The target was (S)-2-haloacid dehalogenase 4A from Actinomycetes.

Target sequence: MLCVFDINETLLDLAPLDDVFGSAEARRAWFAQVIHTALTITATGGYRDFAAIAGAAADEDVRPKVGPVLRGLPAHPDVPGGLTRLREAGFTLVALGNSPLATIEAQMSNSGLRDHFTAVFSAEQAGALKPAAAPYRTVLGAYPGQDAIMIAAHGWDIAGAAAAGLRTAFVERPGQRQLPGGPTADFSAPDIEVLATKLIEAGTAR

Starting nanobody, numbered sequentially along the chain: QVQLQESGGGLVQPGGSLRLSCAASGTNIKYKVLGWYRQAPGKERELVASILNERIINYAESVEGRFTISRDNVKNTLYLQMNSLKPEDTAMYYCRDYASDSWGQGTQVTVSS

Folding the sequences together gives this model.
């Protein structure tokens, strides 16, 4: 089985950006604006570099700090152990994020997670941001004939993955909810370690 | 818009070889996932091979060891080298860009004595 991981918030803790924006509330507002802008551009058939959107949504005085902090975000404490358990159980792990490929590679290297993943993918490679179908189709093309599950802390990513034909797992990171009235993920768990247990039990029962 | 144009098909005897080309425009194929599909008369279109890079390449079981997928990023072109061709390989061959879900018009391969 192929596990496809979202990166920001799902694997990596955004909290270090709180200091850049002056509070957790300000950082959440900034990230919400980034996502809303990305969704709007995508829904209207366009594409814009996700790092450019993130920068444009930040005020000039903090903008230079966003990129460096984003590239150095730490993994949530549950992530390294959960990824290890999935890999040792025979799952293939890949990452799929909206950030440019170079940003994702830096994040995976700096967080120490890179060696868990057979490949990392960026929506940049697909020319469209998640939740458009193109990023998910790119991953499925690289791993044809495998059951694939999208693992994400964001309801819009769950919805995009489901629409593209992936199975879905929602990671219940603080403040995150599945979309009201949207598709319900096939699995949910409070963190990656608990999710790994659920996926291993479901996969080994086959 | 992504445009894909296949060429290199033709009539060949069993055991022969062909090299298919897929010229891409409207996209840079570097770092993209691309594939070759085929459709025999009366059958569903099926995956033949896909490629992300030199380490992540997939082949249908029926063609593994005989076919080789590759790309030339300078020419922006995808290739399928087909060796040891069998009558069962007779089909219309299509290239695909997975991200845009774009397909070429196809090139016919016919393997008969």
């Amino acid at each position: 089985m192929l596990c496809v991981f979202d990166i920001n918030e799902t694997l990596l803790d955004l909290a270090p950006l709180d200091d850049v924006f002056g509070s957790a509330e300000a950082r959440r507002a900034w990230f919400a604006q980034v996502i809303h802008t990305a969704l709007t551009i995508t829904a209207t058939g366009g594409y814009r570099d996700f790092a450019a959107i993130a920068g444009a949504a930040a005020d000039e005085d903090v903008r230079p700090k966003v990129g460096p902090v984003l590239r150095g975000l730490p993994a949530h404490p549950d992530v390294p152990g959960g990824l290890t358990r999935l890999r040792e159980a025979g799952f293939t792990l890949v990452a799929l994020g909206n950030s440019p490929l170079a940003t994702i590679e830096a994040q995976m290297s700096n967080s120490g997670l890179r060696d868990h993943f057979t490949a990392v993918f960026s929506a940049e490679q697909a020319g469209a941001l998640k939740p458009a179908a193109a990023p998910y189709r790119t991953v499925l093309g690289a791993y044809p004939g495998q059951d694939a599950i999208m693992i994400a802390a964001h309801g819009w990513d769950i919805a995009g993955a489901a629409a593209a034909g992936l199975r879905t797992a929602f990671v219940e990171r603080p403040g995150q909810r599945q979309l009201p009235g949207g598709p319900t993920a096939d699995f949910s768990a409070p963190d990656i370690e608990v999710l790994a247990t659920k996926l291993i039990e479901a996969g080994t029962a086959r | 818009q992504v445009q894909l144009q296949e060429s290199g098909g033709g009539l060949v005897q069993p055991g022969g070889s062909l090299r298919l080309s897929c010229a891409a425009s409207g996209t840079n194929i570097k770092y993209k996932v691309l594939g070759w599909y085929r459709q025999a008369p009366g059958k569903e279109r099926e995956l033949v091979a896909s490629i992300l890079n030199e380490r992540i390449i997939n082949y249908a079981e029926s063609v593994e060891g005989r076919f080789t997928i590759s790309r030339d990023n300078v020419k922006n072109t995808l290739y399928l080298q087909m060796n040891s061709l069998k009558p069962e390989d007779t089909a219309m061959y299509y290239c695909r860009d997975y991200a845009s879900d774009s397909w070429g018009q196809g090139t016919q391969v016919t393997v008969s004595s």

All structures and binding outcomes here were predicted by computer, and none was measured.

## Mutant 1: Lys32Thr

With Lys32Thr in CDR1, the binder was predicted to bind much more weakly than the starting design, which served as the reference. The lysine had made a hydrogen bond to the backbone of target Gln125, whereas threonine kept no consistent contact. A short, branched side chain was probably a poor substitute for a long, flexible one here.

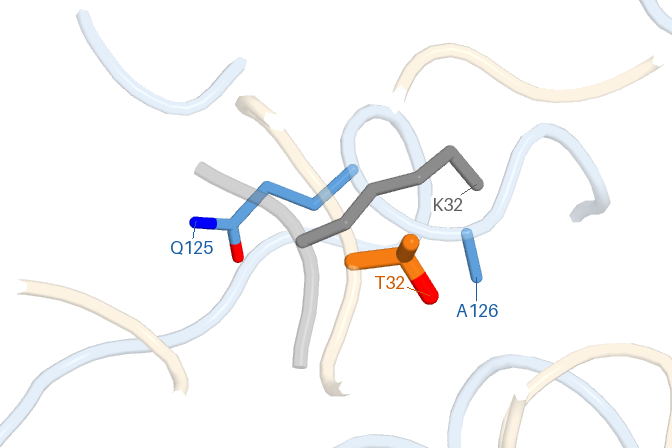
Lys32Thr near target Gln125 and Ala126, with the old side chain gray, the new one orange and target residues blue. Here and below, any dashes link polar atoms that lie close in one sampled model; the text goes by what most predictions agree on, which may be fewer bonds.

## Mutant 2: Tyr98Leu

The CDR3 change Tyr98Leu left predicted affinity far lower. Tyrosine had rested against target Gly141 while making a backbone hydrogen bond with target Arg137, and the mutant could not be placed reliably on the target. Glycine leaves an open patch on a helix, which a flat ring may have covered better than leucine could.

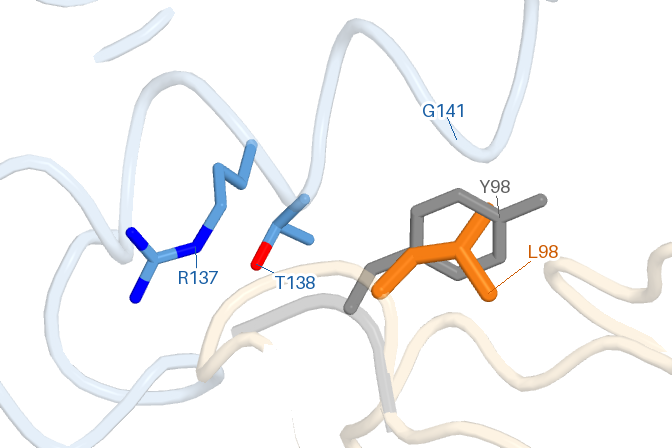
Tyr98Leu, overlaid on the reference pose, with target Arg137, Thr138 and Gly141.

## Mutant 3: Val33Gln

Predicted binding was much weaker with Val33Gln in CDR1. Valine had nestled against Thr138, Gly141 and Ala142 on a target helix, but no dependable binding mode emerged with glutamine. The longer, polar side chain probably did not fit among these small residues.

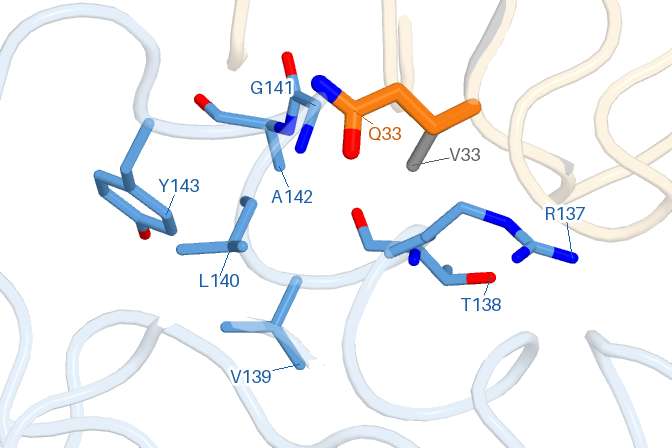
Val33Gln, superimposed on the reference pose, beside target residues Arg137 through Tyr143.

## Mutant 4: Ser50Asn

The Ser50Asn mutant, changed in CDR2, was also predicted to bind far more weakly. Serine had formed a hydrogen bond to the backbone of target Gly141, and with asparagine the binder's placement became uncertain. An amide can make such bonds too, but it may have needed more room than this close approach allowed.

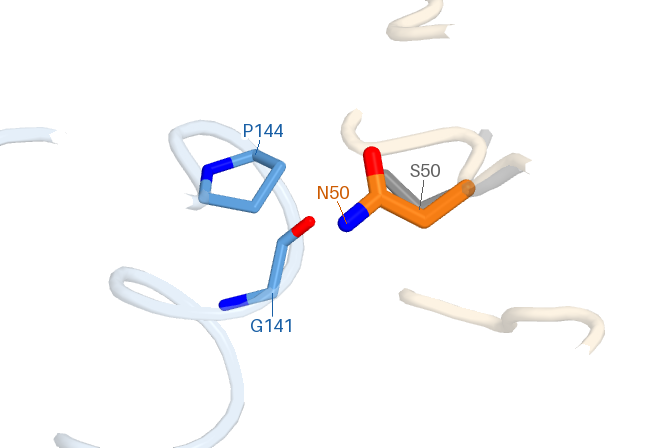
Ser50Asn, overlaid on the reference pose, with target Gly141 and Pro144.

## Mutant 5: Asp101Glu

Predicted affinity was lower after Asp101Glu in CDR3. Aspartate had lain against target Arg137, and glutamate kept that contact while adding a salt bridge. The contacts therefore did not explain the loss, though an exposed salt bridge can fail to repay the cost of immobilizing a longer side chain.

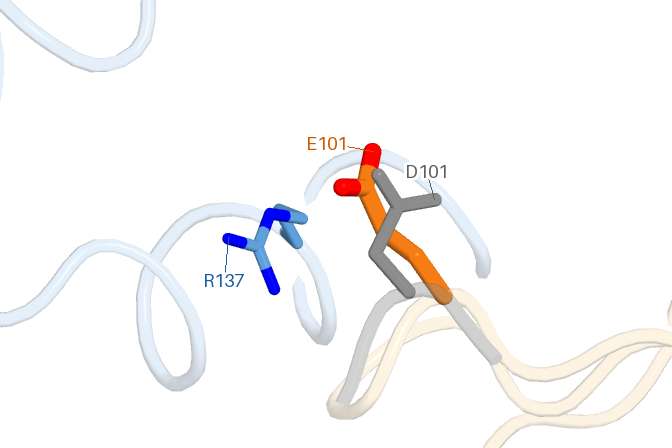
Asp101Glu beside target Arg137.

## Mutant 6: Ala99Val

Ala99Val, in CDR3, made predicted binding much weaker. Alanine had touched target Ala126 and shared a backbone hydrogen bond with target Arg137, whereas the mutant had no well-defined position on the target. Two extra methyl groups may have pushed the loop away from a closely fitting surface.

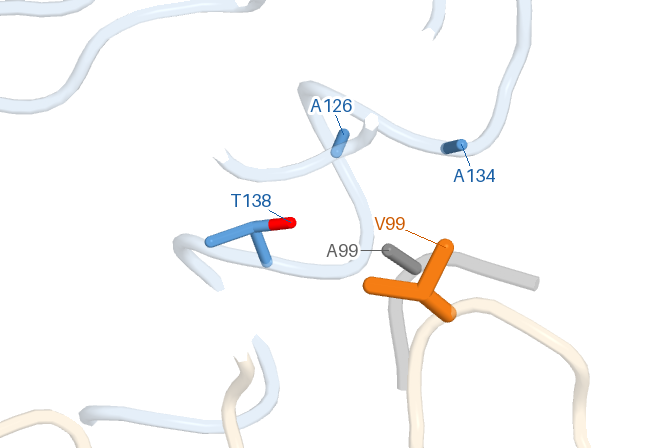
Ala99Val with target Ala126, Ala134 and Thr138.

## Mutant 7: Tyr98Pro

With Tyr98Pro, predicted affinity was far below that of the reference. No trustworthy complex was obtained, so neither the contact with target Gly141 nor the bond with target Arg137 could be confirmed. Proline, like leucine, lacks an aromatic ring, and its constrained backbone may also have distorted CDR3.

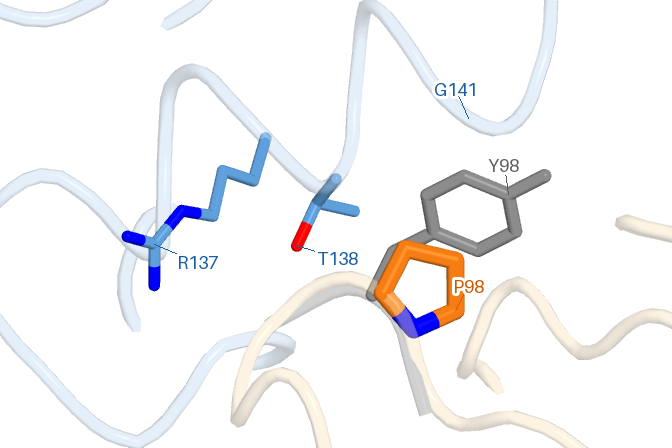
Tyr98Pro with target Arg137, Thr138 and Gly141.

## Mutant 8: Lys32Gly

The Lys32Gly mutant was predicted to bind more weakly. The hydrogen bond to target Gln125 disappeared with nothing lasting in its place, and binder Tyr98 also lost its backbone bond with target Arg137. This suggested that a long side chain at position 32 helped seat the neighboring CDR3.

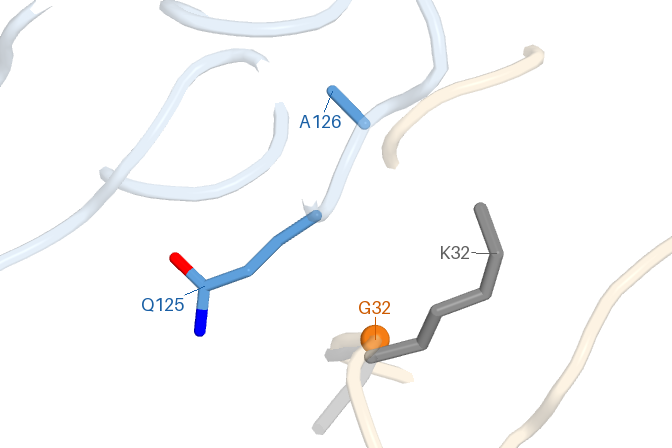
Lys32Gly near target Gln125 and Ala126.

## Mutant 9: Val33Ile

Val33Ile gave much weaker predicted binding. Valine's fit against target Thr138, Gly141 and Ala142 gave way to an uncertain pose. Isoleucine is just as nonpolar and only one carbon larger, so size seemed the likeliest problem it shared with glutamine.

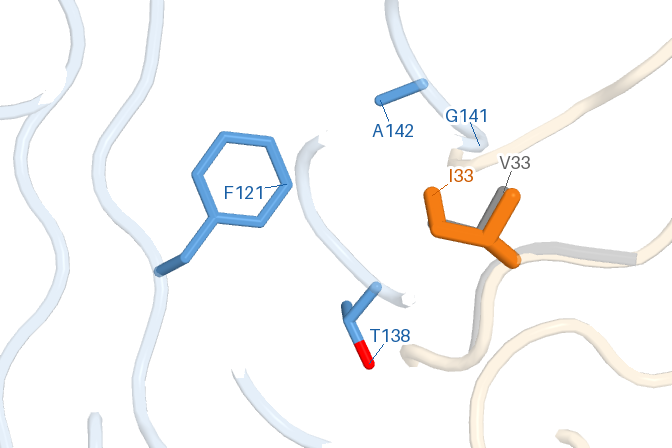
Val33Ile with target Phe121, Thr138, Gly141 and Ala142.

## Mutant 10: Ala99Leu

For Ala99Leu, predicted affinity was far lower. Where alanine had sat against target Ala126 and bonded with target Arg137, leucine yielded no reliable arrangement. Together with the valine result, this pointed to a space with little room beyond a methyl group.

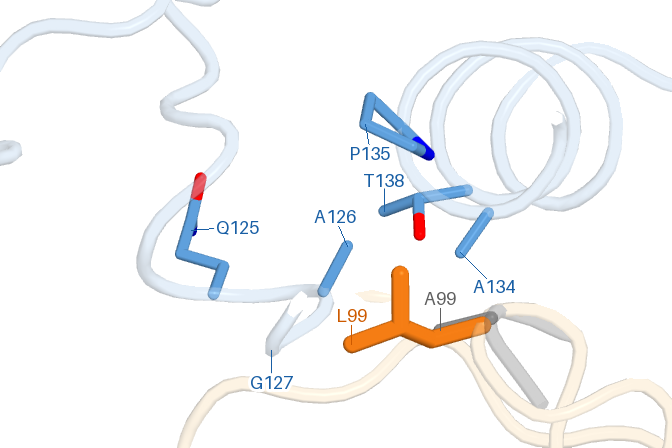
Ala99Leu, superimposed on the reference pose, with target Gln125, Ala126, Gly127, Ala134, Pro135 and Thr138.

## Mutant 11: Lys32Arg

The Lys32Arg mutant was predicted to bind more tightly, and it became the reference. Arginine made the same hydrogen bond to the backbone of target Gln125 as lysine, so no new contact accounted for the gain. It kept the length and positive charge that threonine and glycine lacked, and its broad guanidinium group may have engaged the backbone more favorably.

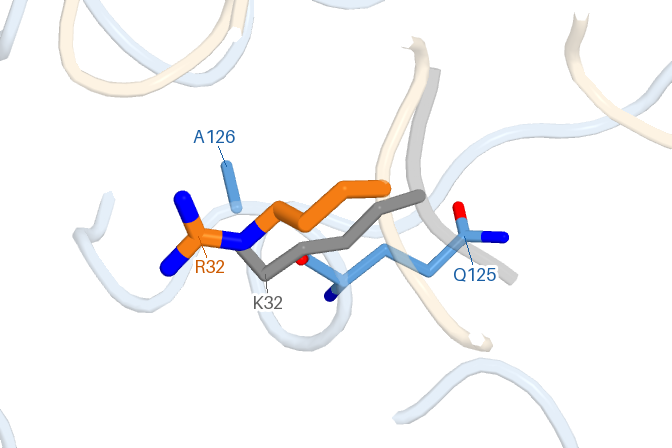
Lys32Arg near target Gln125 and Ala126.

## Mutant 12: Val33Ile

Repeated with Arg32 in place, Val33Ile again made predicted binding far weaker. Valine had still contacted target Thr138, Gly141 and Ala142, and isoleucine again left the pose unresolved. The neighboring arginine apparently did nothing to ease the size limit.

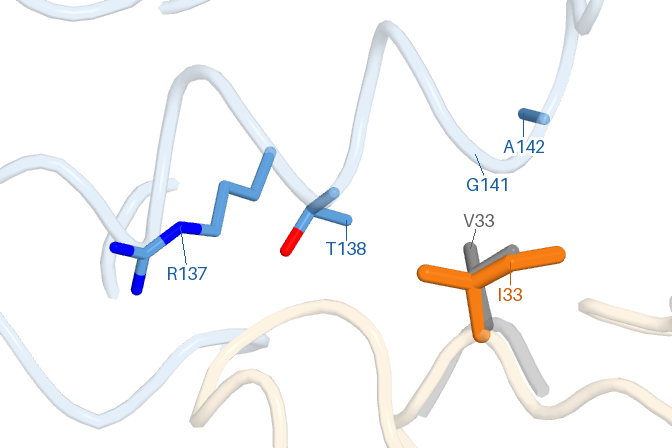
Val33Ile with target Arg137, Thr138, Gly141 and Ala142.

## Mutant 13: Ile56Leu

Predicted affinity was lower with Ile56Leu in CDR2. In the reference, isoleucine had touched only target Ala142, while leucine reached target Tyr143 as well. However, binder Tyr98 lost its backbone hydrogen bond with target Arg137. The different branching may have shifted the binder enough to trade that bond for a less useful contact.

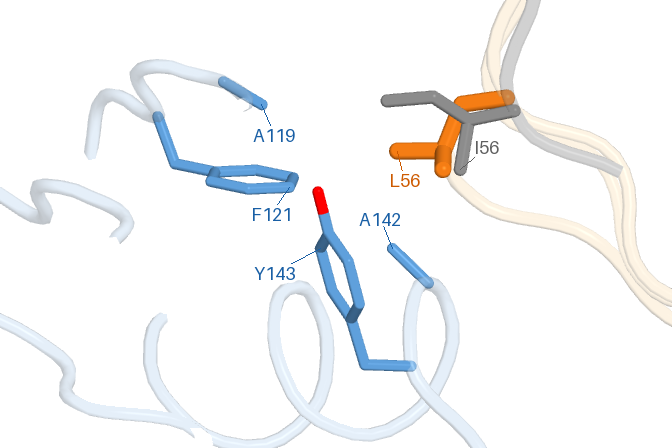
Ile56Leu with target Ala119, Phe121, Ala142 and Tyr143.

## Mutant 14: Tyr98Phe

Tyr98Phe strengthened predicted binding and was carried forward with Arg32 as the new reference. Phenylalanine preserved both the packing on target Gly141 and the backbone bond with target Arg137. The only new interaction brought binder Arg96 near target Arg137, a pairing of like charges that could hardly explain the gain. Set beside leucine and proline, the result suggested that the ring mattered and the hydroxyl was dispensable.

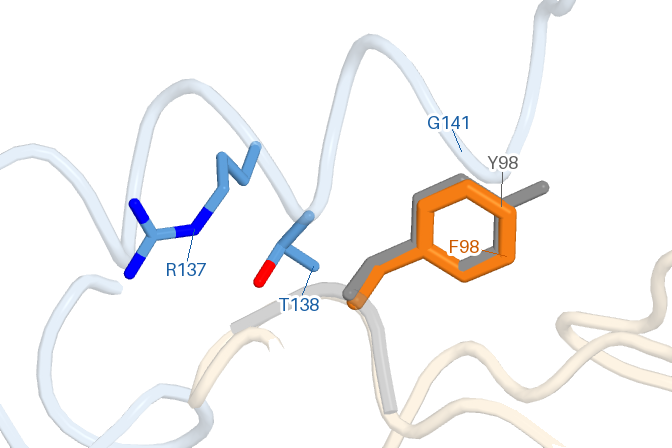
Tyr98Phe with target Arg137, Thr138 and Gly141.

## Mutant 15: Asp101Tyr

With Asp101Tyr, the binder was predicted to bind much more weakly. Tyrosine kept aspartate's contact with target Arg137 and added a hydrogen bond to it, but the rest of the interface rearranged. Binder Val33 left target Gly141 and Ala142 for Phe121 and Gln125. Binder Tyr31 lost its contact with target Gln125, and binder Tyr37 gained a hydrogen bond to the backbone of target Gly141. The bulky ring probably displaced the binder, and as with glutamate, an extra bond to Arg137 brought no net benefit.

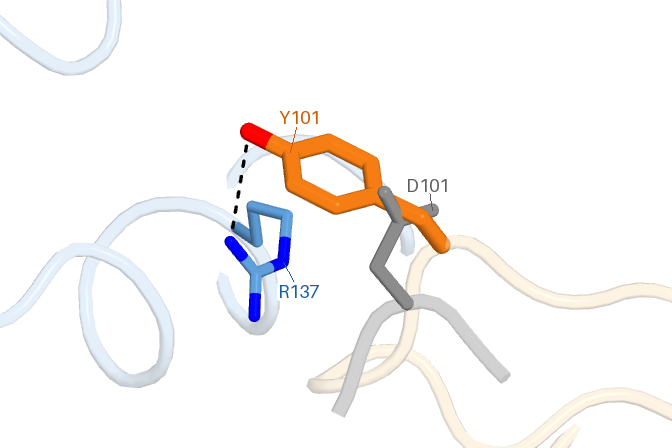
Asp101Tyr beside target Arg137.

## Mutant 16: Tyr31Met

Predicted affinity was higher with Tyr31Met in CDR1, and this mutant became the reference. Tyrosine had contacted only target Gln125, whereas methionine lay across both Glu124 and Gln125. Binder Arg32 also gained a hydrogen bond to the backbone of target Ala126. The slimmer, flexible side chain may have let CDR1 settle closer to this helix.

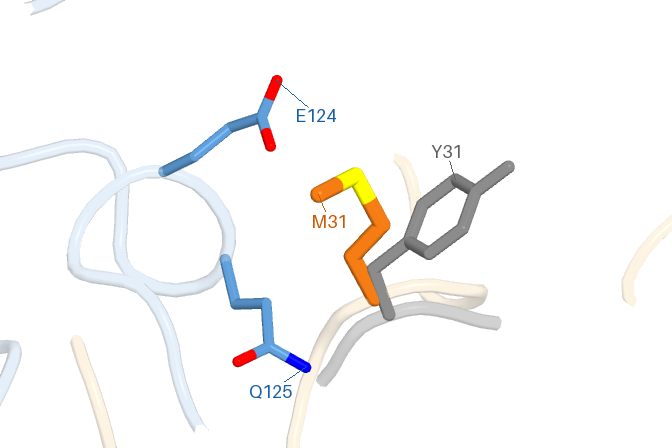
Tyr31Met with target Glu124 and Gln125.

## The design as a whole

The best design was Tyr31Met/Lys32Arg/Tyr98Phe. It was predicted to bind far more tightly than the starting nanobody, and its interface was modelled with confidence.

Final sequence: QVQLQESGGGLVQPGGSLRLSCAASGTNIKMRVLGWYRQAPGKERELVASILNERIINYAESVEGRFTISRDNVKNTLYLQMNSLKPEDTAMYYCRDFASDSWGQGTQVTVSS

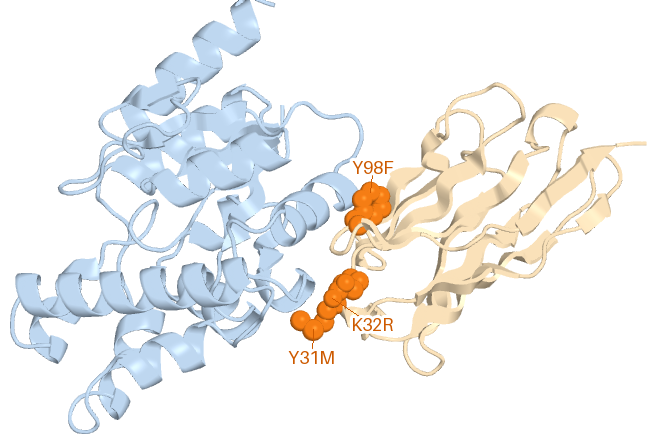
The final complex, with the target pale blue, the binder pale orange and the side chains that differ from the start as orange spheres.

## What the predictions favored

The predictions favored a close fit to two helical patches on the target, held largely by packing and backbone hydrogen bonds. At target Glu124 to Ala126, they preferred flexible methionine at binder position 31 and a long, basic side chain at 32, ideally arginine. Along target Arg137 to Ala142, they preferred an aromatic ring at binder position 98, ideally phenylalanine, with the small binder residues Val33, Ser50 and Ala99 left intact. Binder Ile56 and Asp101 also fared better than their replacements. Binder Leu47 and Asn58 contacted target Pro144, Asn58 also bonded to the backbone of target Ala142, and binder Leu52 met target Phe121, but these three positions were never varied.

The predictions argued against enlarging binder positions 33, 50 or 99, shortening 32, or removing the ring at 98. They also disfavored reaching for extra bonds to target Arg137 with a larger residue at binder position 101, and changes that cost binder position 98 its backbone bond with that arginine.